User: The target is the flagellar basal body-associated FliL family protein from Nocardioides, and the binder is a nanobody.
Target sequence: MLVLDPVQINLEGGHYLRIGIALQMTNNVAHAPDGSKALDATIDLFSGLDMADLGKAKERHHLKEELLEHLEHEYHGDVMGVYFTEFVTQ
Starting nanobody, numbered straight along the chain: QVKLEESGGGSVQAGGSLRLSCAASGHDFPNAIMGWFRQVPGKEREGVARITASKGMKWYADSVRDRFTISQDNAKNTVYLQMNSLKLEDTAIYYCTLFLANTARGGASILVWGQGTQVTVSS

This is the structural model for those sequences.
Amino acid sequence: MLVLDPVQINLEGGHYLRIGIALQMTNNVAHAPDGSKALDATIDLFSGLDMADLGKAKERHHLKEELLEHLEHEYHGDVMGVYFTEFVTQ
Amino acid sequence: QVKLEESGGGSVQAGGSLRLSCAASGHDFPNAIMGWFRQVPGKEREGVARITASKGMKWYADSVRDRFTISQDNAKNTVYLQMNSLKLEDTAIYYCTLFLANTARGGASILVWGQGTQVTVSS
């Protein structure tokens, strides 16, 4: 499990999201990859979203699925899961 | 200045389909996020769908998921919204949007709106 440092993201309406993610790697990975691509994708996906939508569990689930699908491609199949370690809106 | 031009709105019977287009003109913007909001007169605007231009990640409002598909043509700086299985409640003014988050933390974000295009669904 590769745990990445949390980031703060600008949301719609001047609100903020503090989000931390962890990547579940496949058993074939000998060394943890660089997490910068995953953080960049996370910032892109969540930037400008409505804070009210992020409060809904089903919306967070759909966003997590979209992030995972992208990271599976970006890391050439070496990432098999994404987990939110922090998720705080303000 | 970024300008957004929508097209493809119109009238259709329930169950039908429409395809909206939005062309962006201006300078390239890394990490641009393009999408669609809609507004029924007398109600607040609601987000419909968006796509991250550089990465192709998509989001859909729950009310349109599985019926609407957002896509992009990077060569034309254009975003499309394919609207299938249209319902009466999809009747609204649809606005194209472009969001630019400041890449530095704490900086200002930029949100650009198109002029809007009417979509009317009748039974």
Structures and binding outcomes alike are a model's predictions here, not laboratory measurements. Take the starting nanobody as the reference. Which direction does affinity for the target move with R50Y, in CDR2?

Model: Sharply downward, by prediction. In the reference, the side chain of R50 hydrogen-bonds to the backbone of the target's D44, L45 and S47 and packs against its L49. With Y50, the model finds no reliable way to dock the mutant. A likely reason is that tyrosine lacks arginine's long, charged end, which serves several backbone groups at once. The reference stays as it was.

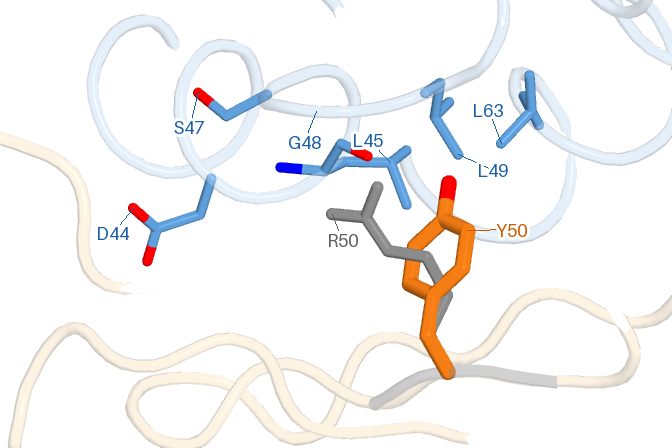
R50Y, with the old side chain in gray, the new one in orange and target residues including D44, L45, S47 and L49 in blue, laid onto the earlier design's pose. The close-ups each come from a single predicted structure, whose polar contacts are dashed; the text goes by what most predictions agree on, which may be fewer bonds.

User: If we make S54Y, also in CDR2, do we lose affinity?

Model: No, predicted affinity is about the same. S54 hydrogen-bonds to the target's D44, and Y54 makes no lasting contact of its own. Elsewhere, the binder's W59 picks up packing against the target's D53. The S54 bond is probably dispensable, since losing it costs nothing noticeable. The reference doesn't change.

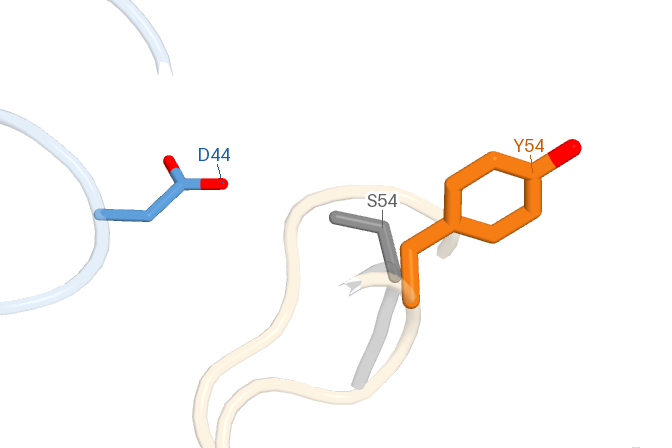
Close-up of S54Y beside the target's D44.

User: Label the S109N mutant, a CDR3 swap, as gain, loss or neutral with respect to binding.

Model: Neutral, as predicted. S109 sits at the edge of the interface, only grazing the target's N10. N109 grazes N10 and the neighboring L11, still without a firm contact. Trading one small polar side chain for a slightly larger one seems to matter little here. The reference is kept.

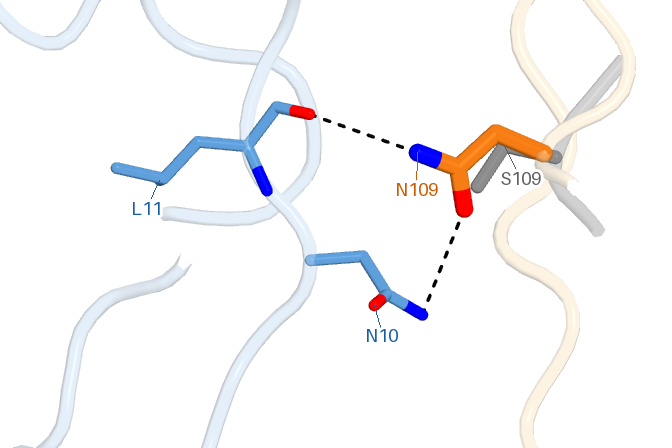
Close-up of S109N near the target's N10 and L11.

User: Tell me whether T52H, back in CDR2, gains or loses affinity for the target.

Model: It loses a great deal of predicted affinity. T52 is a small residue packed against the target's D44. With H52 there, the model no longer settles on a trustworthy bound arrangement. Histidine's ring is much bulkier than threonine's side chain, so size is a plausible culprit. The reference stands.

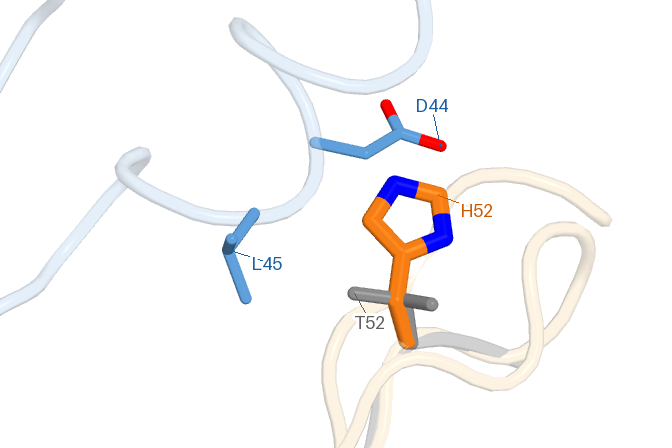
T52H laid onto the earlier design's pose, with the target's D44 and L45.

User: Would the K58V+G107D mutant hurt the binder's grip on the target? That pairs a CDR2 swap with one in CDR3.

Model: Yes, it is predicted to bind more weakly. K58 uses its backbone, not its side chain, to hydrogen-bond to the target's E66, while G107 lightly touches the target's N10. Neither V58 nor D107 has a dependable modelled position. Valine still has a backbone, so the lost contact doesn't explain the drop, and the pair can't show which swap is responsible. The reference remains.

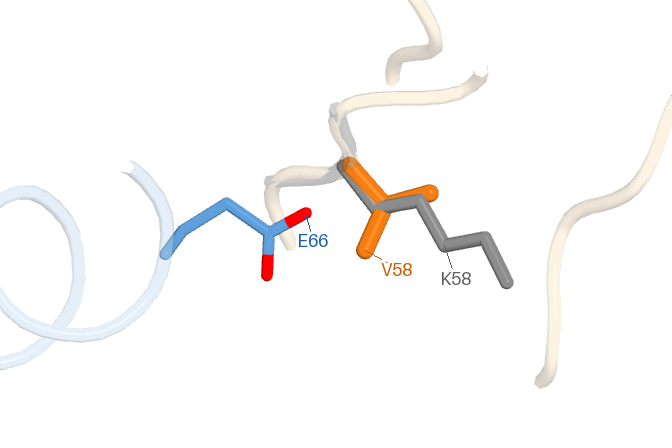
K58V laid onto the earlier design's pose, with the target's E66.

User: Does G56R+R105L, again one swap in CDR2 and one in CDR3, give the target a stronger partner than the reference?

Model: No, a weaker one, by prediction. G56 only brushes the target's E66, and R105 has no lasting contact with the target. After the swaps, the model can't place the complex with confidence. So little was at stake in the old contacts that they don't account for the loss, and the two swaps can't be separated. The reference is unchanged.

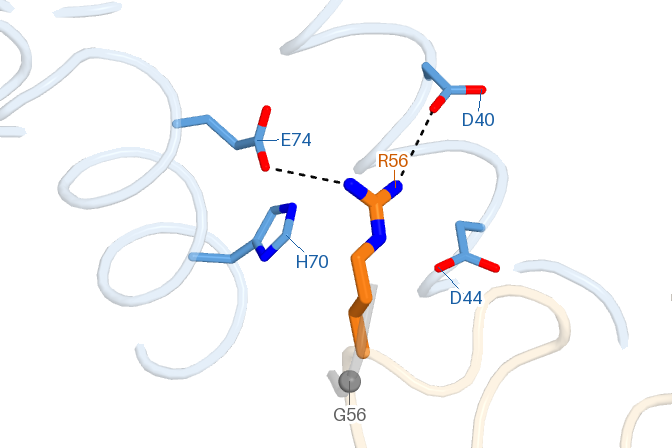
Close-up of G56R with the target's D40, D44, H70 and E74.

User: Which direction does affinity move with I33R, in CDR1?

Model: Far downward, according to the predictions. I33 packs against the target's S47, and the R33 mutant has no credible docked arrangement. The likely trouble is putting a long, charged side chain where a compact, greasy one sat. The reference holds.

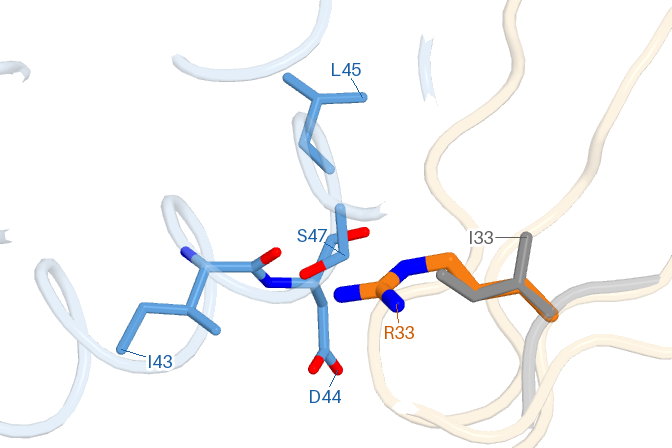
I33R laid onto the earlier design's pose, with the target's I43, D44, L45 and S47.

User: If we make K55L in CDR2, do we lose affinity?

Model: Yes, predicted affinity falls, though less severely than with I33R. K55 forms salt bridges with the target's D40 and D44 and packs on D40, A41, D44 and H70. L55 keeps the packing on A41, D44 and H70 but loses both salt bridges. Nearby, T52 gains a hydrogen bond to D44 while S54 loses its own, and M57 adds packing on the target's L67. Leucine's lack of any polar or charged group beside two acids probably explains the drop. The reference keeps K55.

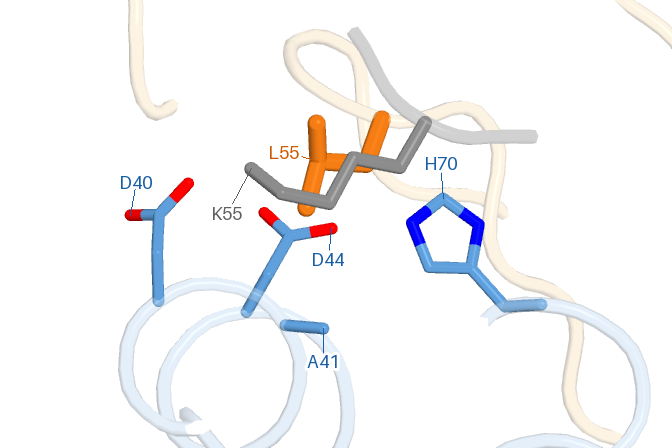
Close-up of K55L with the target's D40, A41, D44 and H70.

User: Label the L111R mutant, in CDR3, as gain, loss or neutral.

Model: Gain, and a large one by prediction. L111 has no lasting contact with the target. R111 forms a salt bridge with the target's E12, and its side chain hydrogen-bonds to the backbone of G48. There is some reshuffling in CDR2: T52 now hydrogen-bonds to D44 in place of S54, K55 keeps its salt bridge with D40 but not D44, and W59 packs on D53. The binder's D62 also gains a backbone hydrogen bond to the target's E59. Pairing a positive charge with an acid is the likeliest source of the gain. This mutant becomes the reference.

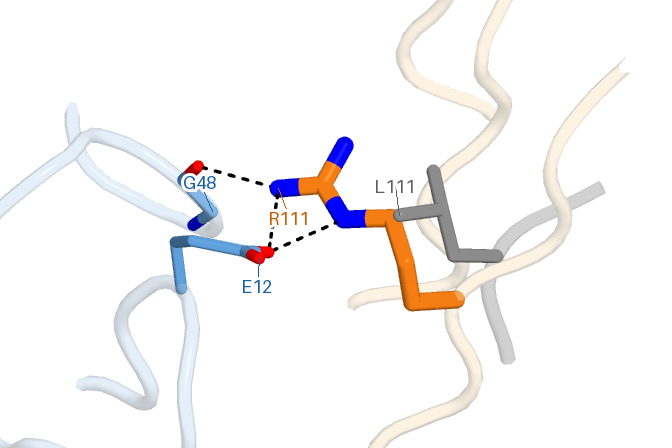
Close-up of L111R with the target's E12 and G48.

User: With R111 in place, tell me whether R50A gains or loses affinity.

Model: It loses heavily in the predictions. R50 still hydrogen-bonds to the backbone of the target's D44, L45 and S47 and packs on L49. A50 is too short to replace that reach, which fits the model's failure to find a convincing bound arrangement. The reference stays the L111R mutant.

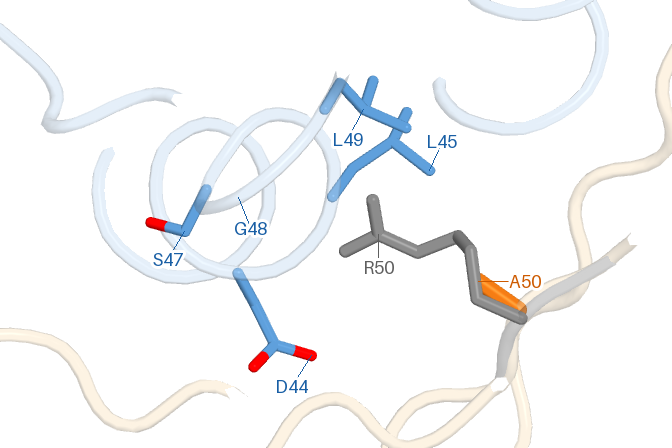
R50A laid onto the earlier design's pose, with target residues including D44, L45, S47 and L49.

User: Would W59S+F99V, joining CDR2 and CDR3 swaps, hurt the binder's grip?

Model: Yes, it is predicted to weaken binding severely. W59 packs on the target's L49, D53, E59 and L63 and hydrogen-bonds to E59. F99 packs on N10, S47 and G48. Both replacements are smaller, and no dependable docked arrangement emerges. Lost aromatic surface may be to blame, but the pair doesn't say whose loss matters. The reference is retained.

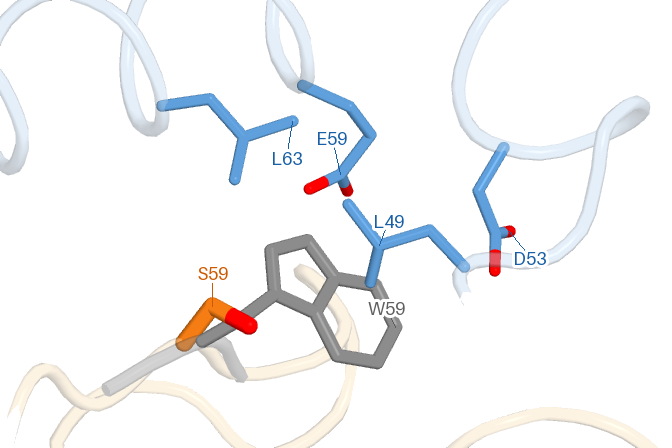
W59S laid onto the earlier design's pose, with the target's L49, D53, E59 and L63.

User: Does K55Y make a stronger partner than the reference?

Model: No, an equivalent one, by prediction. Y55 gives up K55's salt bridge with the target's D40 but hydrogen-bonds to that same residue, and it keeps the packing on D40, A41, D44 and H70. D62 loses its backbone bond to E59, and F99 and S109 lose packing on N10. Tyrosine's polar group and broad ring probably make up for the missing charge, as leucine could not. The reference still carries K55.

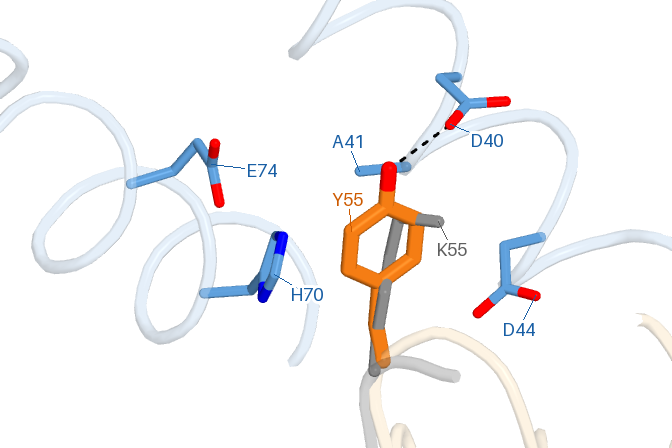
Close-up of K55Y with the target's D40, A41, D44, H70 and E74.

User: Which direction does affinity move with R50G+A104K, in CDR2 and CDR3?

Model: Steeply downward, again as a prediction. R50 has the backbone hydrogen bonds and L49 packing described above, while A104 just touches the target's Q8. The mutant has no plausible modelled pose. Glycine has no side chain to replace arginine's, and R50Y and R50A each fell as far alone, so losing R50 is probably enough. What A104K contributes stays unknown. The reference doesn't move.

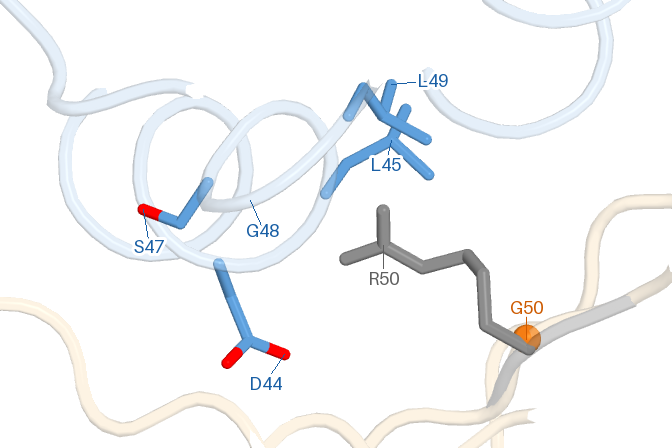
R50G laid onto the earlier design's pose, with target residues including D44, L45, S47 and L49.

User: If we make T52Y, do we lose affinity?

Model: Yes, a great deal of it in the predictions. T52 now both packs on and hydrogen-bonds to the target's D44. Y52 leaves the model without a reliable docked arrangement, much as H52 did. Both bring a large ring, so crowding is a reasonable inference. The reference keeps T52.

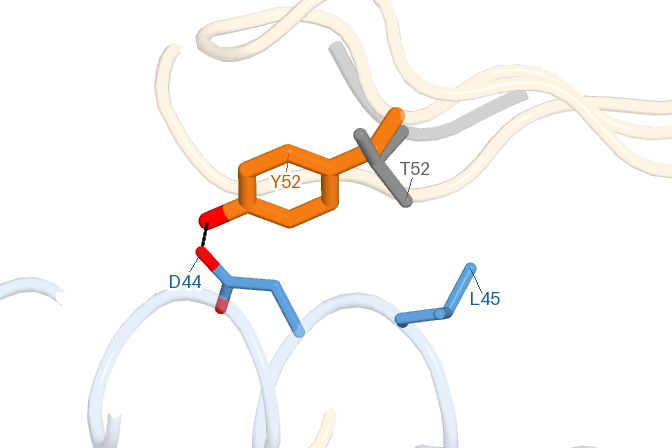
Close-up of T52Y with the target's D44 and L45.

User: Label F99S, on its own in CDR3, as gain, loss or neutral.

Model: Neutral, by prediction. F99's packing on the target's N10, S47 and G48 disappears, and S99 makes no lasting contact. Other contacts shift: K55 regains its salt bridge with D44, A101 packs on D44, and N102 hydrogen-bonds to N10, while T52, W59 and D62 lose their contacts with D44, D53 and E59 respectively. Those gains may offset the losses. The result also hints that W59 was the costlier loss in W59S+F99V, though valine is not serine. The reference keeps F99.

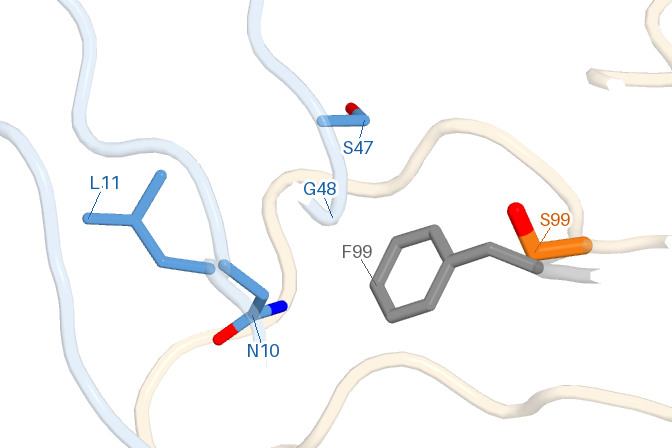
Close-up of F99S with the target's N10, L11, S47 and G48.

User: Tell me whether T52S+A101R, in CDR2 and CDR3, gains or loses affinity.

Model: It gains predicted affinity, clearly though less dramatically than L111R did. S52 keeps the hydrogen bond to the target's D44 but drops the packing. A101 barely met S47, whereas R101 forms salt bridges with D40 and D44 and packs on I43 and D44. F99 adds packing on L11, N102 hydrogen-bonds to the backbone of Q8, and R50 packs on L45 but loses its bond to S47. The new charge pairing probably helps, although the swaps weren't separated. This mutant, with S52, R101 and R111, is the new reference.

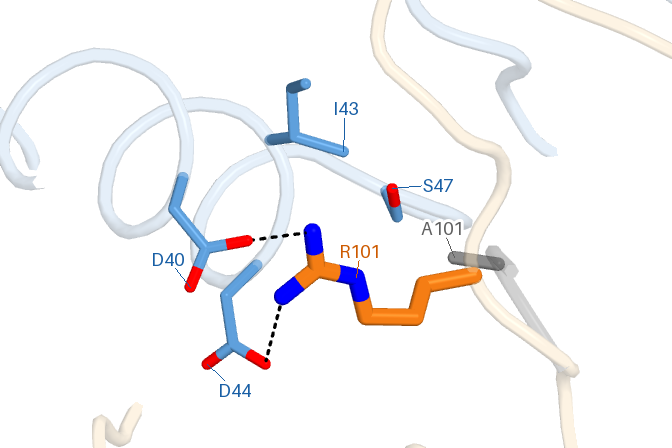
Close-up of A101R with the target's D40, I43, D44 and S47.

User: Would R111L, putting leucine back in CDR3, hurt the grip?

Model: Yes, it is predicted to weaken binding greatly. R111 holds the target's E12 by a salt bridge and the backbone of G48 by a hydrogen bond. Uncharged L111 can't form that salt bridge, and the model loses its confident placement. The swap has a large effect in both directions, which strengthens the case for arginine here. The reference keeps R111.

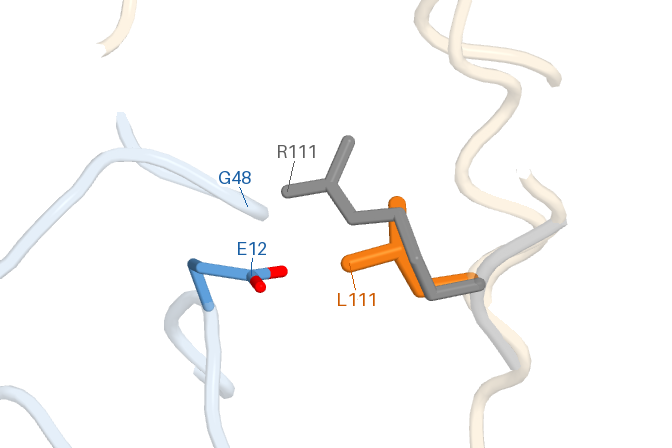
R111L laid onto the earlier design's pose, with the target's E12 and G48.

User: Does M57L, in CDR2, give the target a stronger partner than the reference?

Model: Yes, a plainly stronger one, by prediction. M57 packs on the target's A41, D44, L45, E66 and H70. L57 keeps all of these except D44, and S109 gains a hydrogen bond to N10. Both side chains are greasy, so the character of the spot is preserved, but these small contact changes don't really explain the gain. This mutant becomes the reference.

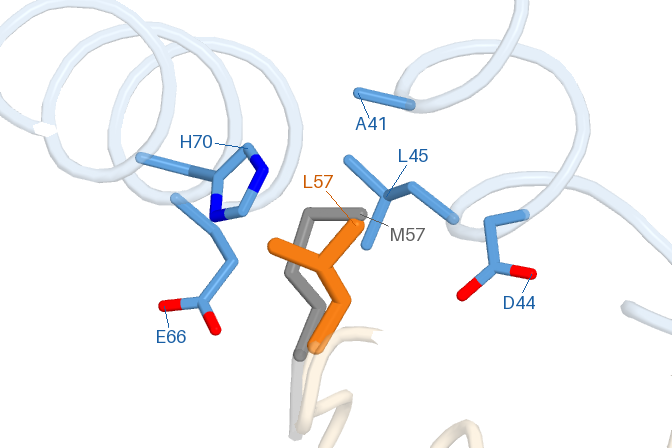
Close-up of M57L with the target's A41, D44, L45, E66 and H70.

User: Which design is best overall, and how does it compare with the start?

Model: The last mutant, carrying T52S, M57L, A101R and L111R, is predicted to bind far better than the starting nanobody.
Final nanobody sequence: QVKLEESGGGSVQAGGSLRLSCAASGHDFPNAIMGWFRQVPGKEREGVARISASKGLKWYADSVRDRFTISQDNAKNTVYLQMNSLKLEDTAIYYCTLFLRNTARGGASIRVWGQGTQVTVSS

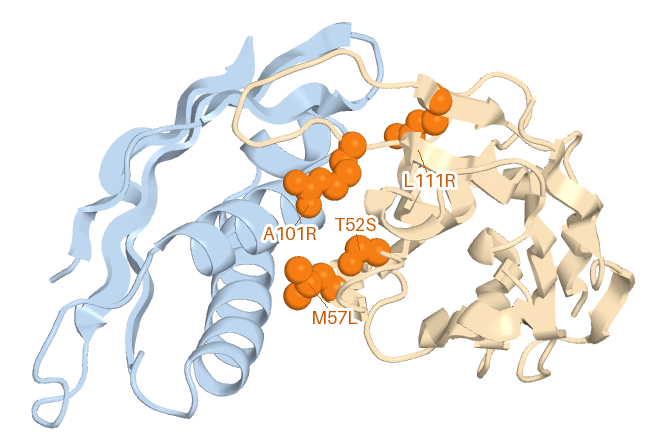
The whole final complex, with the target in pale blue, the binder in pale orange and the side chains that differ from the start as orange spheres.

User: So what does this target want from a binder?

Model: The predictions favor positive charge placed against its acids. R111 facing the target's E12 is the best-supported case, tested in both directions. R101 facing D40 and D44 looks useful too, though it arrived together with T52S. At position 55, beside the same two acids, lysine and tyrosine both serve, while purely greasy leucine costs affinity.

Position 50 needs arginine's long reach to the target's backbone around D44 to S47; tyrosine, alanine and glycine all fail in the model, the last alongside A104K. Position 52 calls for something small, threonine or serine, and large rings are best avoided. Position 33 favors compact, greasy isoleucine over arginine, and position 57 favors leucine over methionine. W59 is worth keeping for its broad contact with L49, D53, E59 and L63, but its only test came with F99V.

Positions 54, 99 and 109 look more forgiving, as each tolerated the single swap tried. K58V+G107D and G56R+R105L are best avoided as pairs, with the blame within each unresolved.